Tuning a minibinder against a ribosomal protein acetyltransferase

The starting design is a helical minibinder of 75 residues that rests its second and third helices against the strands and loops of its target, the [SSU ribosomal protein S18P]-alanine acetyltransferase from Actinomycetes. Every structure and effect described here is computed, and none comes from a measurement.

Target sequence: MTGTTPPPDPNTSPSPPDPNTSPSPPDPKTPPPTPSPAAEAFGLTPMTALDVDEVLALEHRLFPQDAWPESFFYDELAHTASGPGAEPTRRYWVARDAGGRLAGYAGMMCVLPLADVQTLAVAPESQGHGLGTRLLGLLISSAREQSAEQILLEVRSDNPGAQALYRREGFSHIHTRAQYYPDGEDALIMAKPLIDLTAPSSAADLRSPFT

Starting design: MKTLEEHIEEWKGMNKKQLAIQIQIYTNRVKMFIDRLEKHPSPTGEPDPYTQLWIDGVKANAERVEEAVKIYESK

Structure prediction before any mutation:
Amino acid sequence: MTGTTPPPDPNTSPSPPDPNTSPSPPDPKTPPPTPSPAAEAFGLTPMTALDVDEVLALEHRLFPQDAWPESFFYDELAHTASGPGAEPTRRYWVARDAGGRLAGYAGMMCVLPLADVQTLAVAPESQGHGLGTRLLGLLISSAREQSAEQILLEVRSDNPGAQALYRREGFSHIHTRAQYYPDGEDALIMAKPLIDLTAPSSAADLRSPFT
Amino acid sequence: MKTLEEHIEEWKGMNKKQLAIQIQIYTNRVKMFIDRLEKHPSPTGEPDPYTQLWIDGVKANAERVEEAVKIYESK
């Protein structure tokens, strides 16, 4: 009855970081940059309902066939607040350039013991400045602050640039889901441990992601 | 995430009202992991490394619900 033709589900759609969020490596022939005022010029703040119209516009530019519907963003934001008997399970961020224009956004679900990247996006005109790495780092730091034991993501198998970024950030490939994306492309499931596993006291003390 | 023993010690110091809030939190976590299992089913029906993460999350949090309820009943 429900869900036969719904908009993409954030948990099953290509909401995981996509190829467009991976910054290009610096060109070694470029003159040395002035110290990175551009990187410091991006302001990263929690996403609010006031950001959603701009986020949707960028979402449709980046994911024209699989854009999240407006309601999914509001549903995610509804889970960012604390309340009596309710813990926040979502954290979402926007990045804006010096002119105040939306440059990117990212968000995750964190339900212990796991964190799961829901989306990570950088506007095409803001790529190549390390913003994707900064947004990912913010999600990782937030997951650690909340005591998550692992952080997960899904990435297209035909996006080696994003895969390389995630591997540099300590994610490892743990599984592949065949034909995960609407166009038939596979997803690599990648995970990064967030707890120290280097000194287990016994085999029973080696943490699974859920202890 | 705190070990089960650490949770138990913390919960023993709580009153029934505080424990009911804890039970609600862990019950919601179980539901969240079940929702993920439903949205990311194994293509073969057998657990794989991806679905196992969600299954283990259900187990860890369900165990905490059970223990918190036992302590609640003992107050």

The binder's F33 lies across target residues V111 to L114, while its R29 and R36 form salt bridges with the target's E87 and D116. The loop leading into helix 3 meets the target's H175 and R177. Each variant is built on the best design so far, called the template, and compared with it.

The binder's M32, in helix 2, rests against the target's T89 and V111. Should M32N go into an affinity-maturation round?

Prediction: Optional; binding seems unaffected. Asparagine keeps the contact with V111 and gives up T89, while the binder's I25 picks up the target's G85. Methionine's extra reach appears dispensable, but with no gain, the template stays as it is.

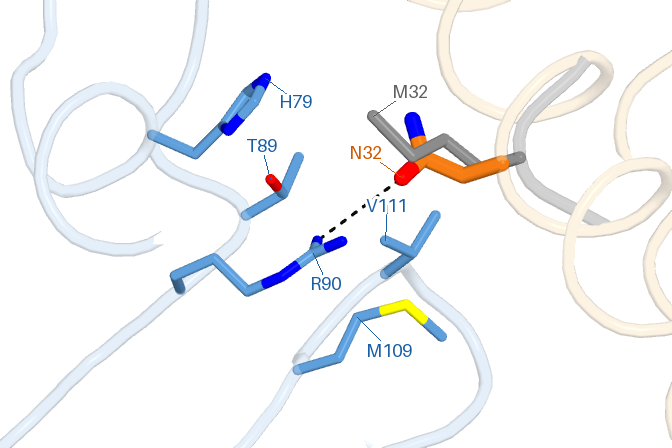
M32N near target residues T89, M109 and V111, with the old side chain in gray, the new one in orange and the target's residues in blue. Throughout, dashed lines are the polar contacts of just the one model drawn; the description keeps to bonds found in a majority of the models.

At the binder's N-terminus, M1 nestles against the target's L112 and P113, and its backbone hydrogen-bonds to S147 and E149. Does M1G give better affinity than the template has?

Prediction: No, the expected affinity is far poorer. Glycine only grazes S147, and the other contacts disappear. The methionine side chain probably anchors the end of the chain, holding its backbone where the hydrogen bonds can form. M1 stays.

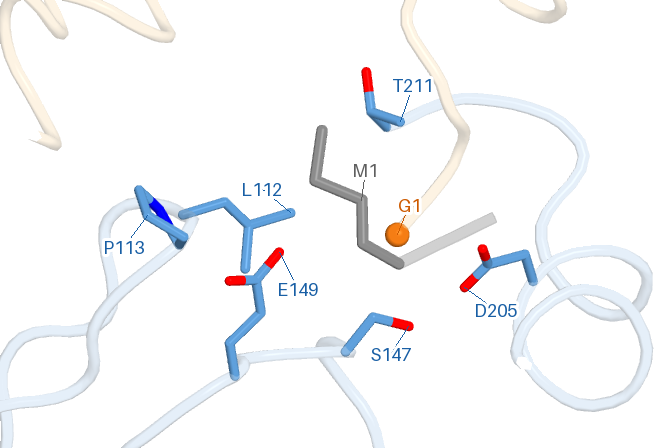
M1G beside target residues L112, P113, S147 and E149.

In helix 3, the binder's L53 leans on the target's L114. How does L53W alter the way the binder recognises its target?

Prediction: Recognition worsens sharply. The variant cannot be placed reliably on the target, so there are no new contacts to read. Tryptophan's large, rigid ring may simply need more room than this site offers. The template keeps leucine.

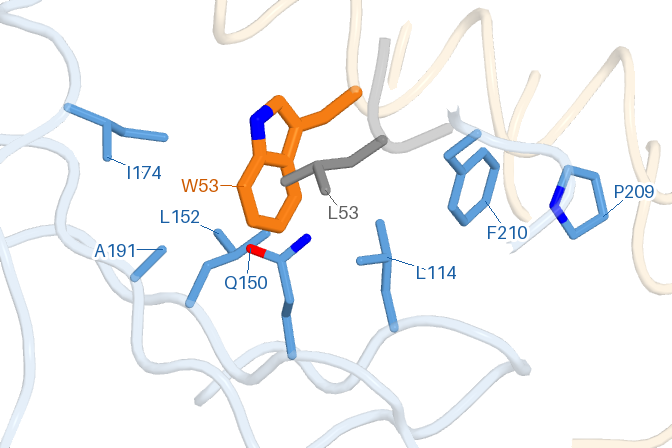
L53W among target residues L114, Q150, L152 and I174.

The next variant pairs M1S with H40N. M1 sits against the target's L112 and P113, and H40, in the loop after helix 2, hydrogen-bonds through its backbone to the target's R177. Is this version a better binder than the template?

Prediction: No, it is expected to be a far poorer binder. No dependable bound arrangement emerges, and both mutations are dropped. After M1G, the loss of methionine is a natural suspect, although H40N could also contribute.

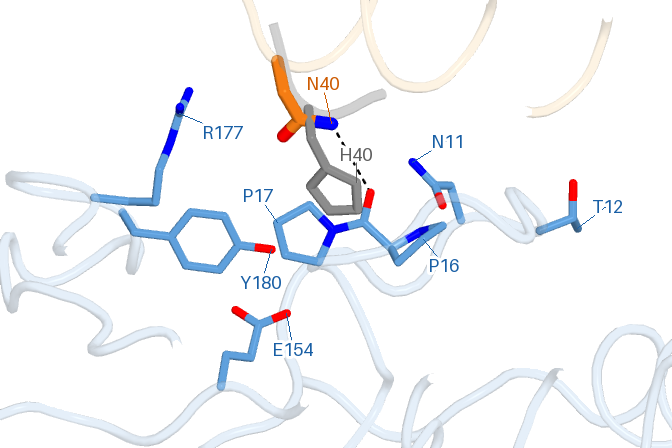
H40N with target residues E154, R177 and Y180.

The binder's T51, in helix 3, only brushes the target's R177. If we swap in T51D, does the binder hold on any differently?

Prediction: Not really; the modelled hold is about the same. Aspartate makes a salt bridge with R177, and the target's M109 trades contact with the binder's R36 for W54. The new charge pair may only repay the cost of shedding water. T51 remains in the template.

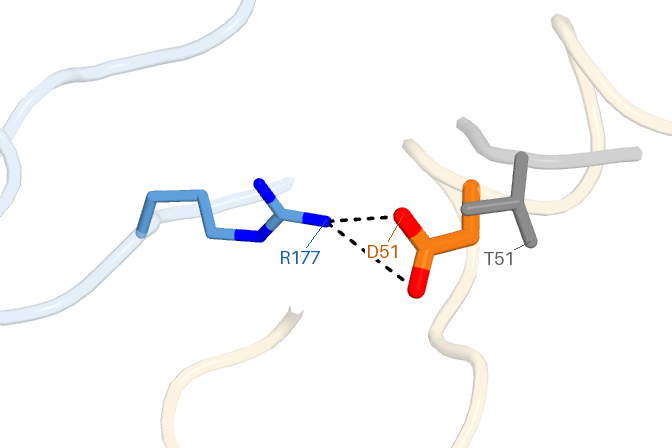
T51D next to the target's R177.

In helix 2, the binder's I21 makes glancing contact with G85 in a target loop. Should I21D go into an affinity-maturation round?

Prediction: Yes; it seems to boost computed binding. The binder shifts, D21 settles against the target's P84 and G85, and the binder's I25 also reaches G85. A short polar side chain plausibly suits the exposed backbone of this loop better than a branched hydrocarbon does. I21D joins the template.

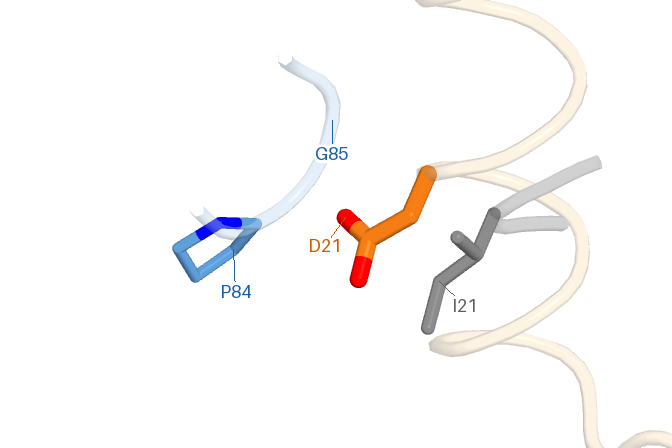
I21D beside target residues P84 and G85.

Just before helix 3, the binder's D48 lies against the target's H175, hydrogen-bonds to it and forms a salt bridge with R177. Does D48R improve on the template's affinity?

Prediction: No, the computed affinity is far poorer, and the binder's position becomes uncertain. The likely cause is charge reversal, which would put a long, positive side chain next to the equally positive R177 and remove aspartate's polar contacts. D48 is retained.

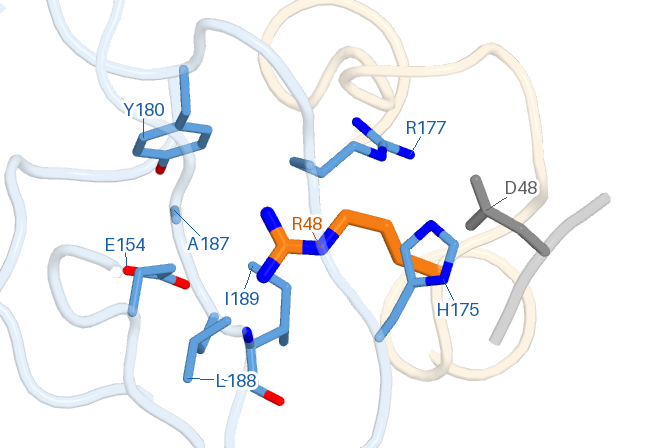
D48R, with the variant laid onto the earlier design's pose, near target residues H175 and R177.

Early in helix 3, the binder's Y50 touches the target's H175, R177 and I189 and hydrogen-bonds to E154. What does Y50D do to recognition?

Prediction: Recognition becomes much worse. With no trustworthy placement for this variant, the reason has to be inferred. Aspartate offers little nonpolar surface to I189 and would bring a negative charge close to E154. The mutation is left behind.

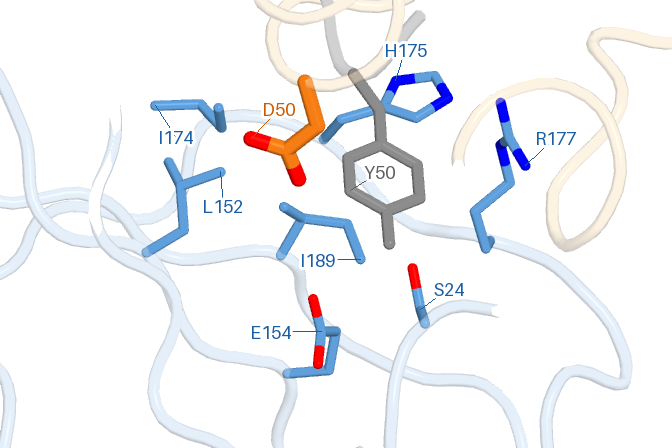
Y50D, overlaid on the earlier design's pose, with target residues E154, H175, R177 and I189.

Two conservative mutations in helix 2 come together in D21E and R29K. D21 contacts the target's P84 and G85, while R29 pairs with its E87 and rests on V111. Does this version bind better than the template?

Prediction: No, its modelled binding is far poorer. The binder moves, E21 finds no lasting partner, and K29 keeps V111 but loses the salt bridge. The binder's Q24 and I25 also let go of the target loop around G85. Both mutations preserve charge, so length and shape probably matter here, though their effects cannot be separated. Neither is kept.

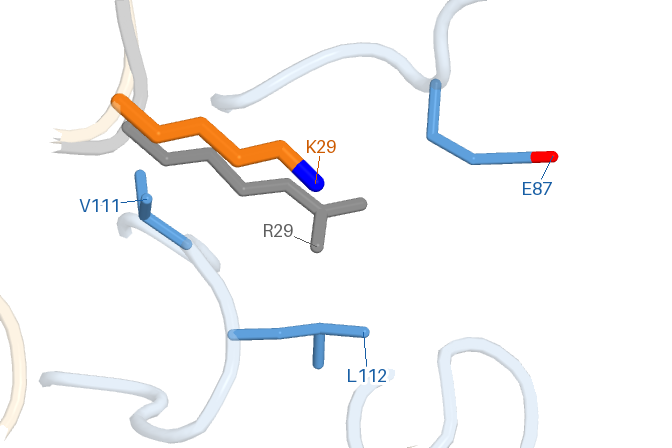
R29K with target residues E87, V111 and L112.

Another pair is D35L and L53I. D35, in helix 2, has no regular partner on the target, and L53 now touches the target's L114 and L152. Does swapping in both change the binder's hold?

Prediction: Not really; it is expected to hold much as before. Although the binder repositions, L35 stays unengaged and I53 meets the same two residues. Position 53 seems to accept a side chain of leucine's size more readily than tryptophan. The template is unchanged.

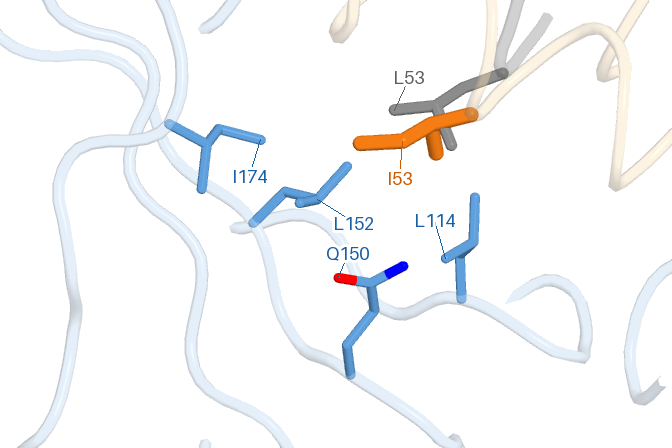
L53I among target residues L114, Q150, L152 and I174.

M32N returns, now alongside G57A in helix 3. In the template, M32 contacts the target's T89, M109 and V111, and G57 scarcely reaches its P113. Should this pair go into an affinity-maturation round?

Prediction: Yes; together they seem to strengthen modelled binding. A57 presses against P113, and N32 keeps only V111. As the binder resettles, its Y50 trades the target's R177 for L152, and its L53 and W54 leave the target's L114. Alanine may fill a small gap and steady the helix. M32N made little difference on the earlier template, which hints at G57A as the cause, but G57A is not tested alone. Both are carried forward.

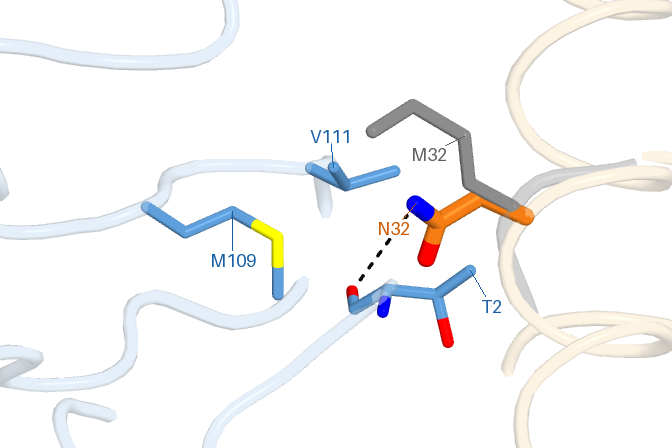
M32N, with the old binder laid onto the new pose, near target residues M109 and V111.

The binder's Y50 now lies against the target's L152 and I189 and still hydrogen-bonds to E154. Does Y50L give better affinity than the template has?

Prediction: Yes, the expected affinity is better. The binder adjusts, leucine keeps only I189, and the binder's P43 parts from the target's R177. Those lost contacts do not explain a gain. Read beside Y50D, however, the result suggests that this position needs nonpolar surface and can do without the hydrogen bond. Y50L enters the template.

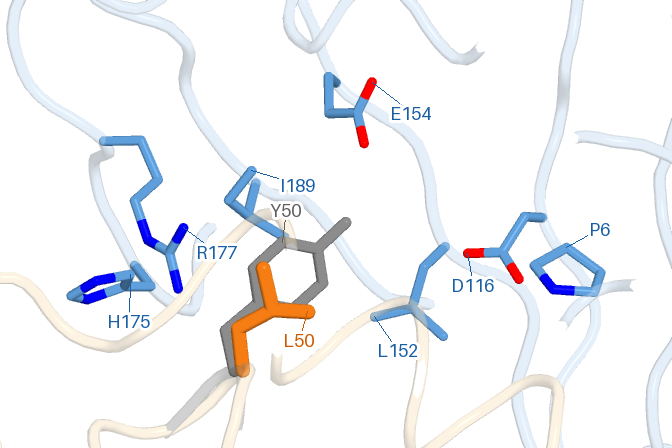
Y50L with target residues L152, E154 and I189.

The binder's loop residue H40 still makes its backbone hydrogen bond to the target's R177. How does H40Y affect recognition?

Prediction: Recognition is essentially unchanged. Tyrosine makes the same bond despite a shift in the binder's position, presumably because a backbone contact asks little of the side chain. H40 stays.

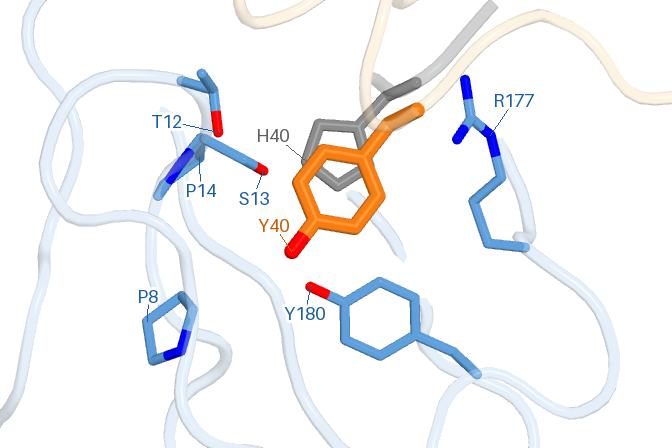
H40Y near target residues T12, R177 and Y180.

The binder's K31 is in helix 2 and makes no consistent contact with the target. Is the K31R version a better binder than the template?

Prediction: No, their computed binding is on par. Arginine finds no steady partner either, as might be expected for a position outside the main interface. The template keeps lysine.

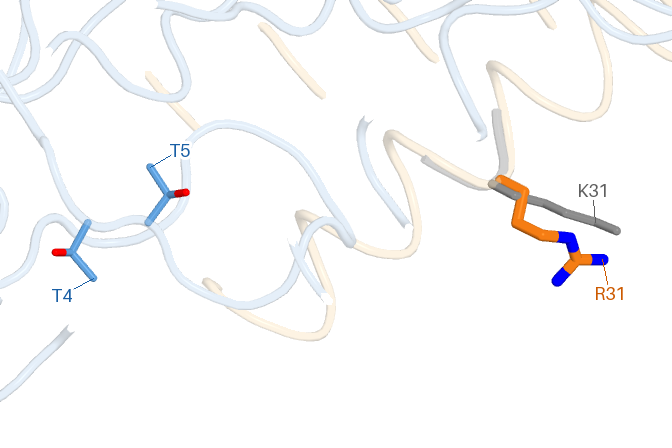
K31R with target residues T4 and T5.

R36H in helix 2 is paired with P43N in the following loop. R36 forms a salt bridge with the target's D116, while P43 now has no stable contact. With both swapped in, does the binder hold on any differently?

Prediction: Yes, it is expected to lose much of its hold. H36 rests on the target's M109 without the salt bridge, and N43 hydrogen-bonds to the backbone of the target's A178. In the shifted complex, binder residues N32, H40 and T51 gain hydrogen bonds to the target's R90, Y180 and R177, respectively. Losing the charge pair may outweigh these additions, or removing proline may loosen the loop. Neither mutation is adopted.

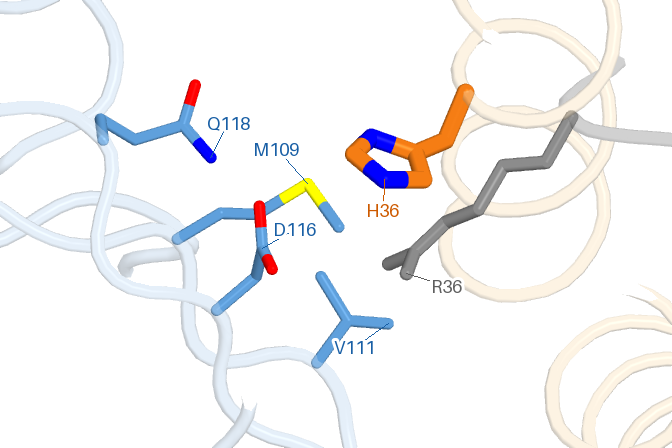
R36H beside target residues M109, V111, D116 and Q118.

Back in helix 2, the binder's K31 still lacks a firm partner on the target. Should K31H go into an affinity-maturation round?

Prediction: Optional; modelled binding seems unaffected. Histidine is also unengaged, although the binder's P43 regains contact with the target's R177. As with K31R, the position seems to contribute little, and the template stands.

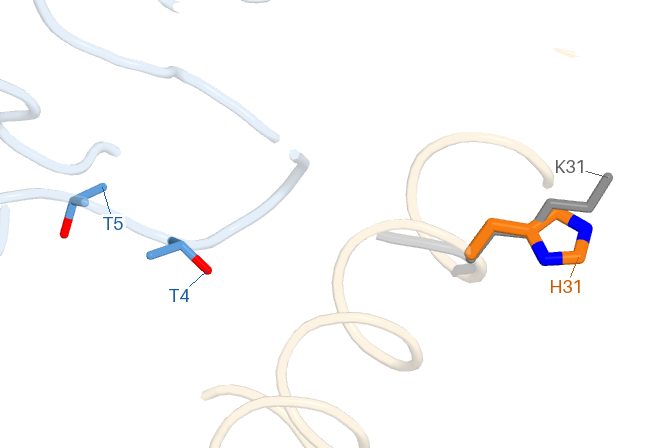
K31H with target residues T4 and T5.

The best design overall carries I21D, M32N, Y50L and G57A. It is predicted to bind far better than the starting design, and its interface is modelled with confidence.

Final design: MKTLEEHIEEWKGMNKKQLADQIQIYTNRVKNFIDRLEKHPSPTGEPDPLTQLWIDAVKANAERVEEAVKIYESK

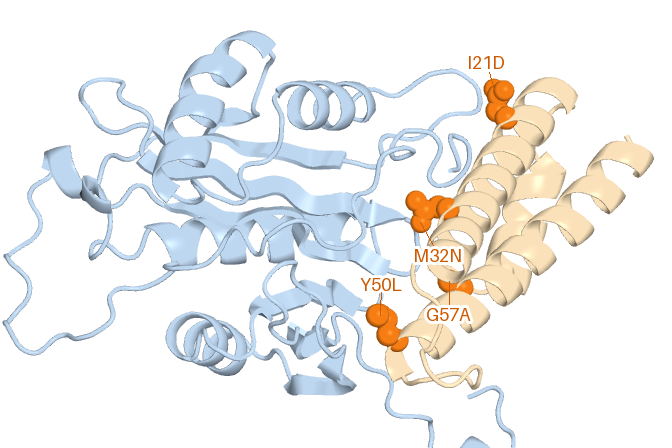
The whole final complex, with the target in pale blue, the binder in pale orange and the side chains that differ from the start as orange spheres.

Against this target, the predictions favor nonpolar packing along its V111 to L114 stretch, supplied by the binder's M1, F33 and small A57, with N61 hydrogen-bonding to the backbone there. Around that patch they favor keeping the binder's R29, R36 and D48 paired with the target's E87, D116 and R177. They also prefer aspartate at binder position 21, which in the final model hydrogen-bonds to the backbone of the target's G85, and leucine at position 50, against the target's I189.

Binder positions 31, 32 and 35 appear tolerant of the changes tried, and position 40 accepts tyrosine. The predictions disfavor a tiny residue at position 1, arginine at 48, aspartate at 50 and a bulky ring at 53, along with the paired mutations that give up the salt bridge at 29 or 36. Extra polar contacts alone are no assurance of better predicted binding.